Researcher: The binder covers a largely helical surface of the cell division protein ZapA from Cellvibrionales, along with nearby strand and loop residues.

The target sequence is: MSNETVFVKILDKEYQVACPREERQALQQSAQMLDERMKAIKNTGAVIGLERIAVMAALNLSHELLQARTTSGSSSTTDKTDLQRLSEKVERALNNLS

The starting minibinder is: MSREERAREELVDILMEIYEIFPGDSEEAAEIRTALIIAIGIVAPGASPRARERAQRFQDFEAERIREARNQ

Structure prediction before any mutation:
């Protein structure tokens, strides 16, 4: 069983992703989640451009997972510190896109 | 390299670092890793040919890792 090319739709643009056949449905669900978050960010009008919106959506999802893990007691302090540091780097890099 | 191209290169690197925070042991982590891979794929074309190649290798590596983990 080789990888299969799967089309996912992000902000009405199709994107091809290689994935194992068995993971096609999970990939589509993950892409749908990302697309919904990107649409929400786009609709605020506060973030302009596909690249910035995609990066912000992915970063926000990452923060939410670590927050959920903190509530359940399953995350480490190192993970939170790393994500905060990387979030600051993201913000600086996004500022350089303008 | 332009300021914007350099910023895209940095974003690819940063997103790859964030990816490593979330091992693929849970469905939630797998969703985040997938979102990061897609975001990298959106950013990398505007960075450089080298960054596009790195992003493609990263996506291929993750697909193989998922297959191997599922088959164990």
């Amino acid at each position: 069983m080789s990888n299969e090319t799967v089309f996912v739709k992000i902000l009405d643009k199709e994107y091809q992703v290689a994935c194992p056949r068995e993971e096609r449905q999970a990939l589509q669900q993950s892409a749908q989640m990302l697309d919904e978050r990107m649409k929400a960010i786009k609709n605020t009008g506060a973030v302009i451009g596909l690249e910035r919106i995609a990066v912000m959506a992915a970063l926000n999802l990452s923060h939410e997972l670590l927050q959920a893990r903190t509530t359940s007691g399953s995350s480490s302090t190192t993970d939170k510190t790393d994500l905060q540091r990387l979030s600051e780097k993201v913000e600086r890099a996004l500022n350089n896109l303008s | 390299m332009s300021r914007e191209e350099r910023a895209r290169e940095e974003l690819v690197d940063i997103l790859m670092e964030i990816y490593e925070i979330f091992p693929g042991d849970s469905e939630e982590a797998a969703e985040i890793r997938t979102a990061l891979i897609i975001a990298i794929g959106i950013v990398a074309p505007g960075a450089s040919p080298r960054a596009r190649e790195r992003a493609q290798r990263f996506q291929d590596f993750e697909a193989e890792r998922i297959r191997e983990a599922r088959n164990q």

Modeller: All structures and effects here are computed predictions, and none is confirmed by experiment. Each variant is compared with the baseline, the best design so far.

Researcher: What happens with E to H at position 4, E to D at 17 and Q to R at 59?

Modeller: Predicted binding is about unchanged. Binder H4 keeps its contact with target L97. The shorter D17 loses the salt bridge to target R85, while R59 reaches target V17 and hydrogen-bonds to the A18 backbone. Gains and losses may cancel.

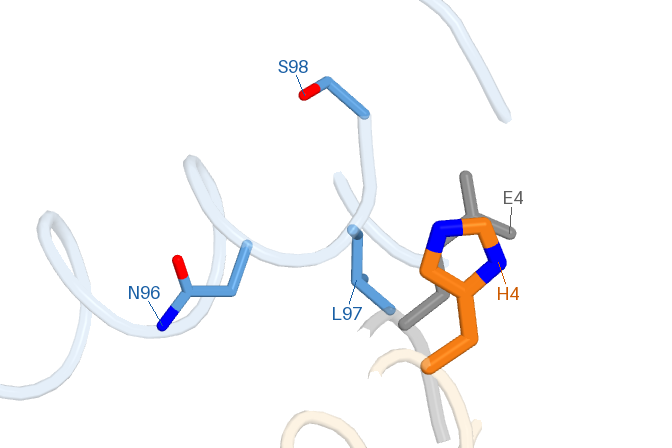
E to H at position 4 near target N96, L97 and S98, with the old side chain gray, the new one orange and the target's residues blue. Each close-up shows one of several predicted models, with close polar atoms joined by dashes; a bond that most other predictions lack is treated as absent in the text.

Researcher: And E to R at position 31, in the second helix?

Modeller: It performs about the same in silico. Arginine keeps the contact with target M33 and loses S30, so this position seems indifferent to the sign of its charge.

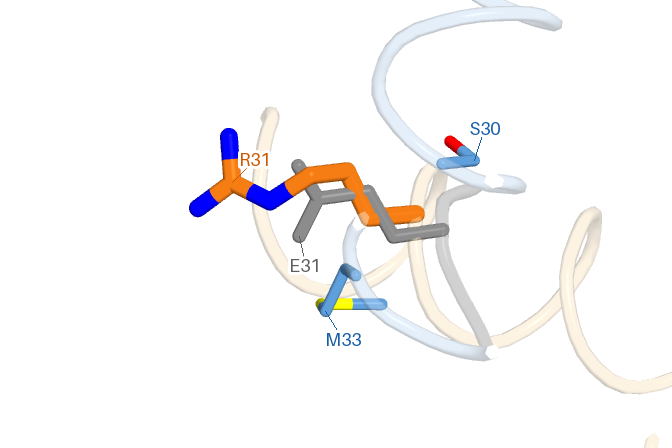
E to R at position 31, beside target S30 and M33.

Researcher: What about R to E at position 8, in the first helix?

Modeller: That is predicted to impair binding severely. Binder R8 forms a salt bridge with target E51, whereas glutamate puts two negative charges close together. Attraction probably becomes repulsion, and new salt bridges elsewhere do not compensate.

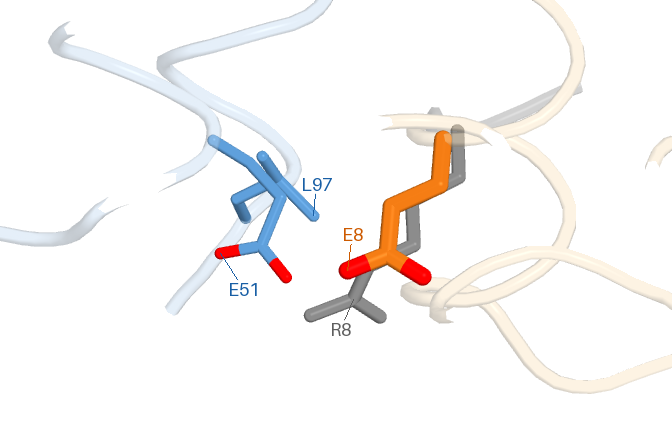
R to E at position 8, with target E51 and L97.

Researcher: How does I to W at position 18 fare?

Modeller: It underperforms in silico. Isoleucine rests against target L83 and L86. Tryptophan also reaches V55, A58, L59 and V90 and hydrogen-bonds to S62, but binder I21 and A39 lose contacts. The large ring may disturb the surrounding fit.

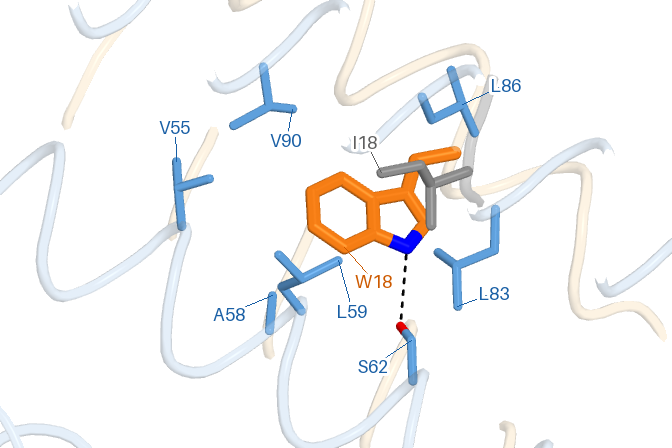
I to W at position 18, among target V55, A58, L59, S62, L83, L86 and V90.

Researcher: And L to T at position 15?

Modeller: The swap is predicted to impair binding. Leucine touches target V55, while the shorter, more polar threonine finds no steady partner. That hydrophobic contact appears to matter.

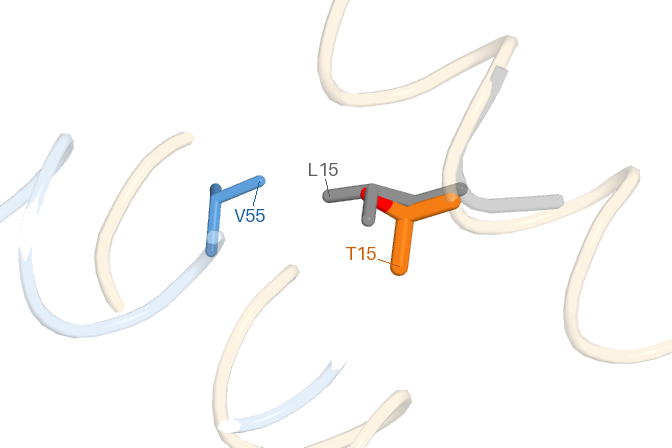
L to T at position 15, near target V55.

Researcher: What of A to L at position 7, I to L at 42 and V to W at 43?

Modeller: This variant underperforms badly in silico, with no reliable bound arrangement. In the baseline, binder A7 lies against target N96 and L97, I42 meets L50, E51 and A54, and V43 grazes E51 and V55. Crowding is plausible, but no single swap can be blamed.

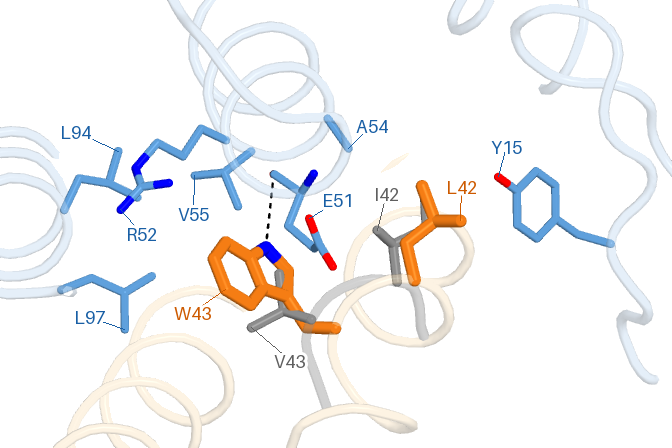
I to L at position 42 and V to W at 43, near target Y15, E51, A54 and V55.

Researcher: Suppose we take I to E at position 14, I to L at 21 and F to L at 22.

Modeller: Predicted binding holds level. Binder E14 loses target L86 but keeps K89 and V90, hydrogen-bonding to the V90 backbone. Both leucines retain their predecessors' partners, so an aromatic ring seems unnecessary for position 22 to cover target S62, L65 and L66.

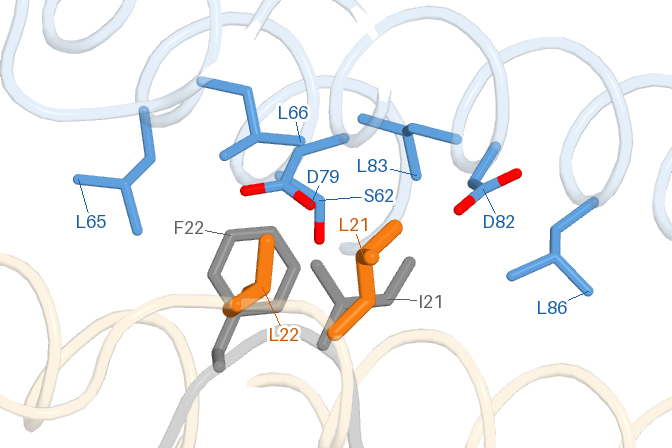
I to L at position 21 and F to L at 22, with target S62, L65, L66, D82 and L83.

Researcher: What about A to L at position 7, E to W at 17 and A to I at 35?

Modeller: Together they are predicted to impair binding greatly, leaving the binder's placement uncertain. All add bulk, including where binder A35 sits against target L34. Leucine at 7 recurs in both unplaced variants, which is suggestive without isolating it.

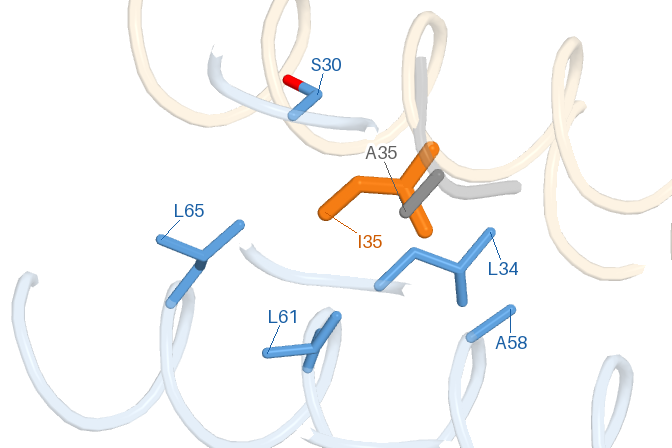
A to I at position 35, near target S30, L34, A58 and L61.

Researcher: And I to G at position 32, I to T at 66 and R to E at 70?

Modeller: The combination underperforms in silico. Glycine gives up the packing against target L61 and S62 and only brushes L65. Binder T66 shifts from target E23 to P20, while E70 loses the E23 salt bridge and approaches the like-charged E22. Lost packing and repulsion could both contribute.

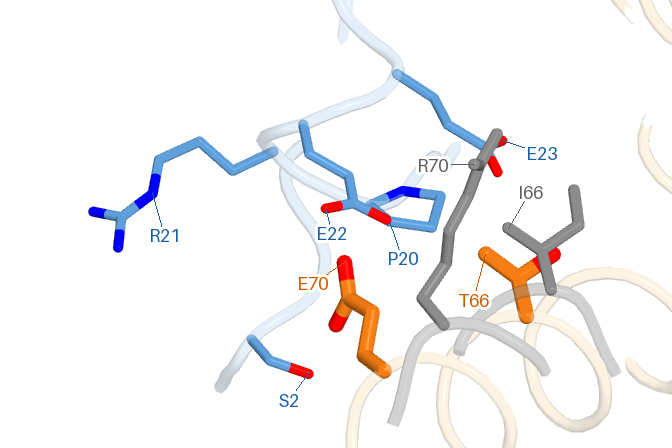
R to E at position 70 and I to T at 66 near target P20, E22 and E23, with the old binder overlaid on the new pose.

Researcher: How about I to L at position 21, I to V at 32 and D to E at 60?

Modeller: This variant outperforms the baseline in silico and replaces it, carrying all three swaps forward. Binder L21 keeps target D82 and L83 but leaves D79, V32 retains L61, S62 and L65, and E60 just grazes N3. Binder A35 and L36 now reach target A58. The second helix may sit more snugly, though credit cannot be divided.

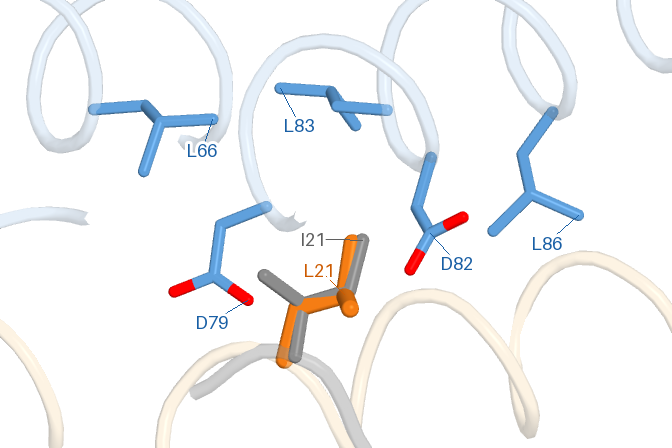
I to L at position 21, with target D79, D82, L83 and L86.

Researcher: What does I to M at position 66 do, in the third helix?

Modeller: It is predicted to improve binding and joins the baseline. Methionine touches target P20 and E23, just as isoleucine does in the preceding baseline. Binder T34 gains target L27, and R70 gains E22. Perhaps the flexible, unbranched chain lets its surroundings settle closer.

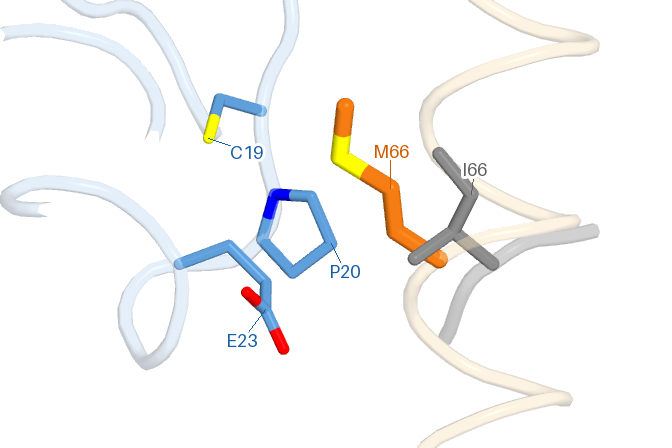
I to M at position 66, beside target C19, P20 and E23.

Researcher: And I to L at position 14, I to E at 18 and A to Y at 35?

Modeller: Predicted binding is heavily impaired. Binder L14 and E18 both lose target L86, and E18 brings charge against the hydrophobic L83. Binder Y35 spreads onto target S30, M33 and L61 but leaves L34, while E28 and E31 lose contacts. Misplaced charge and bulk are both plausible causes.

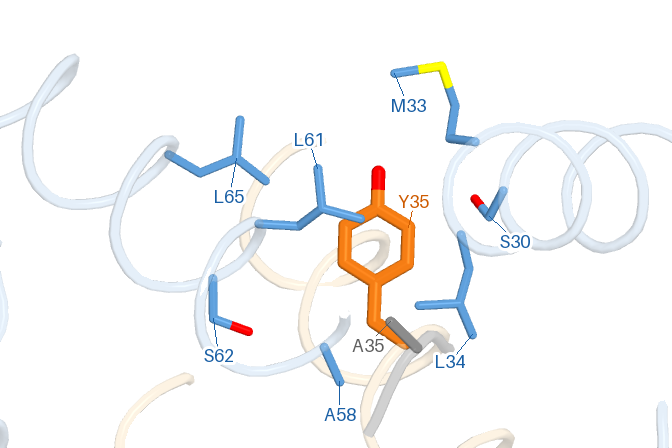
A to Y at position 35, among target S30, M33, L34, A58 and L61.

Researcher: What about L to N at position 11, F to Y at 22 and A to N at 39?

Modeller: In silico, it underperforms by a wide margin. Binder L11 nestles among target V90, A93, L94 and L97, all of which asparagine abandons for V55. Binder Y22 keeps only target L65. Although N39 hydrogen-bonds to the target's A54 backbone, that probably cannot repay the lost hydrophobic packing.

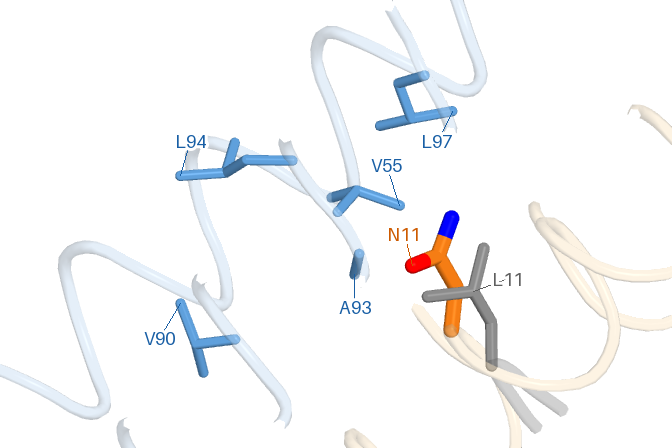
L to N at position 11, with target V55, V90, A93, L94 and L97.

Researcher: And G to N at position 41?

Modeller: The prediction hardly moves. Neither residue makes steady contact with the target, which likely explains the tolerance.

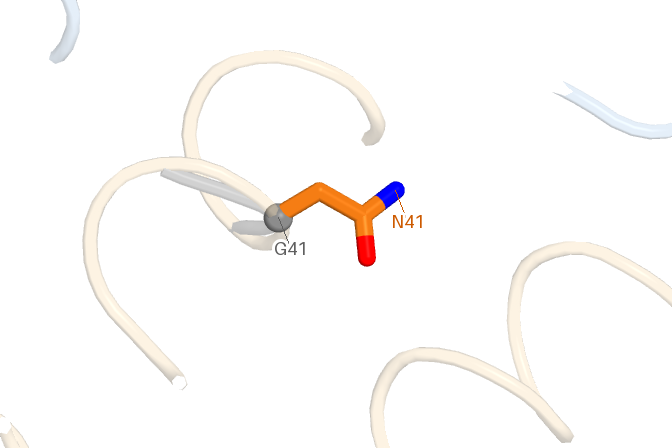
G to N at position 41, with no target residue close enough to draw.

Researcher: How do I to Q at position 14, E to W at 17 and V to T at 32 compare?

Modeller: They roughly match the baseline in silico. Binder Q14 keeps only target K89, W17 still touches L86, and T32 keeps only S62. The contacts do not explain why these losses cost so little.

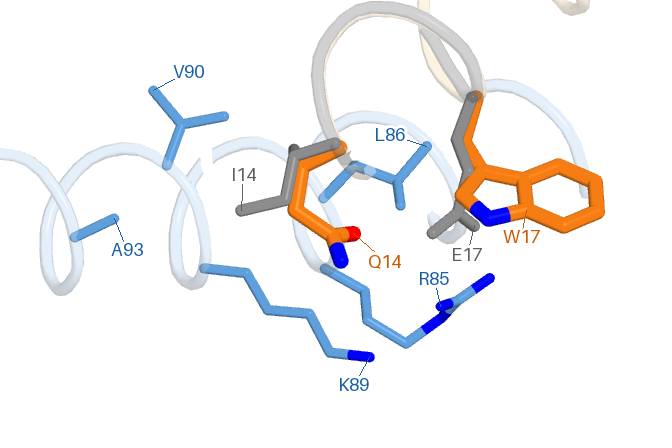
I to Q at position 14 and E to W at 17, near target R85, L86, K89 and V90.

Researcher: What of E to H at position 31, V to S at 32 and I to F at 38?

Modeller: These are predicted to impair binding. Binder H31 and S32 hydrogen-bond to target S30 and S62 respectively, but S32 loses L65. Binder F38 leaves target A31 and reaches I10, Y15, M38 and A54, while A7 and L11 lose L97. The new contacts may come at the expense of the wider fit.

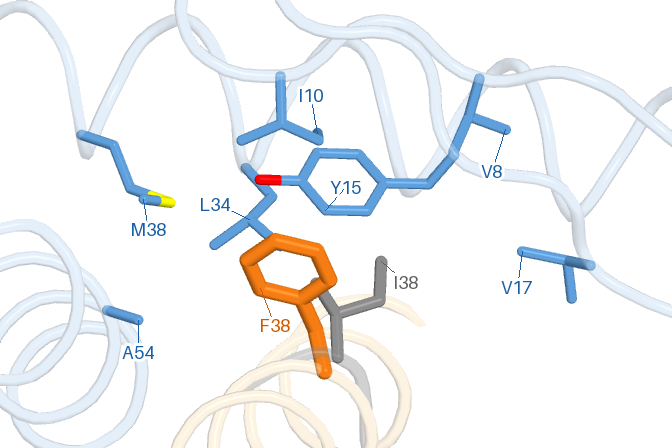
I to F at position 38, among target I10, Y15, L34, M38 and A54.

Researcher: And E to A at position 4, I to L at 37 and Q to I at 59?

Modeller: The variant underperforms in silico. Binder A4 still touches target L97, and position 37 has no steady partner either way. In this baseline, binder Q59 touches target V17 and hydrogen-bonds to the A18 backbone; isoleucine does neither. That loss may contribute, alongside contacts lost by binder T34, A35 and A39.

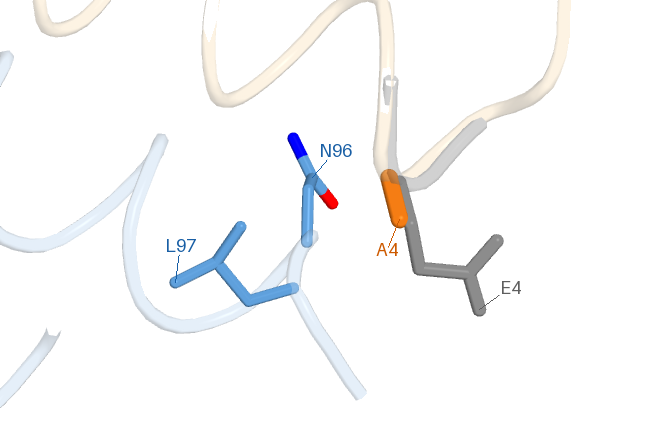
E to A at position 4, near target N96 and L97.

Researcher: Which design comes out best overall?

Modeller: The one with I to L at position 21, I to V at 32, D to E at 60 and I to M at 66. It far outperforms the start in silico, and its modelled interface is confident.

Its sequence is: MSREERAREELVDILMEIYELFPGDSEEAAEVRTALIIAIGIVAPGASPRARERAQRFQEFEAERMREARNQ

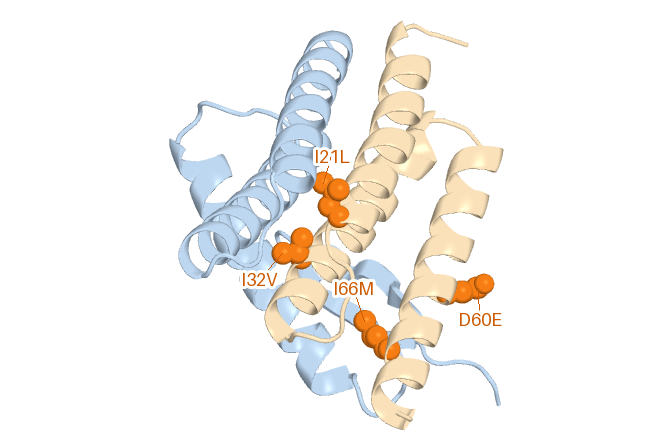
The final complex, with the target pale blue, the binder pale orange and side chains that differ from the start as orange spheres.

Researcher: What does this target want from a binder?

Modeller: The predictions favor well-fitted hydrophobic side chains: binder L11 against target V90, A93, L94 and L97, L15 against V55, I18 against L83 and L86, and F22 or leucine against L65 and L66. They favor a positive charge at binder position 8, facing target E51, and methionine at 66, against P20 and E23.

Evidence from combined swaps is less certain. It supports keeping binder positions 7, 35 and 39 small, valine at 32, a long polar side chain at 59 and arginine at 70, opposite target E23. Binder positions 14, 17, 31 and 41 appear more tolerant. The things to avoid are negative charge beside the target's glutamates, polar replacements at 11 or 15, and extra bulk at 18, even when it adds contacts.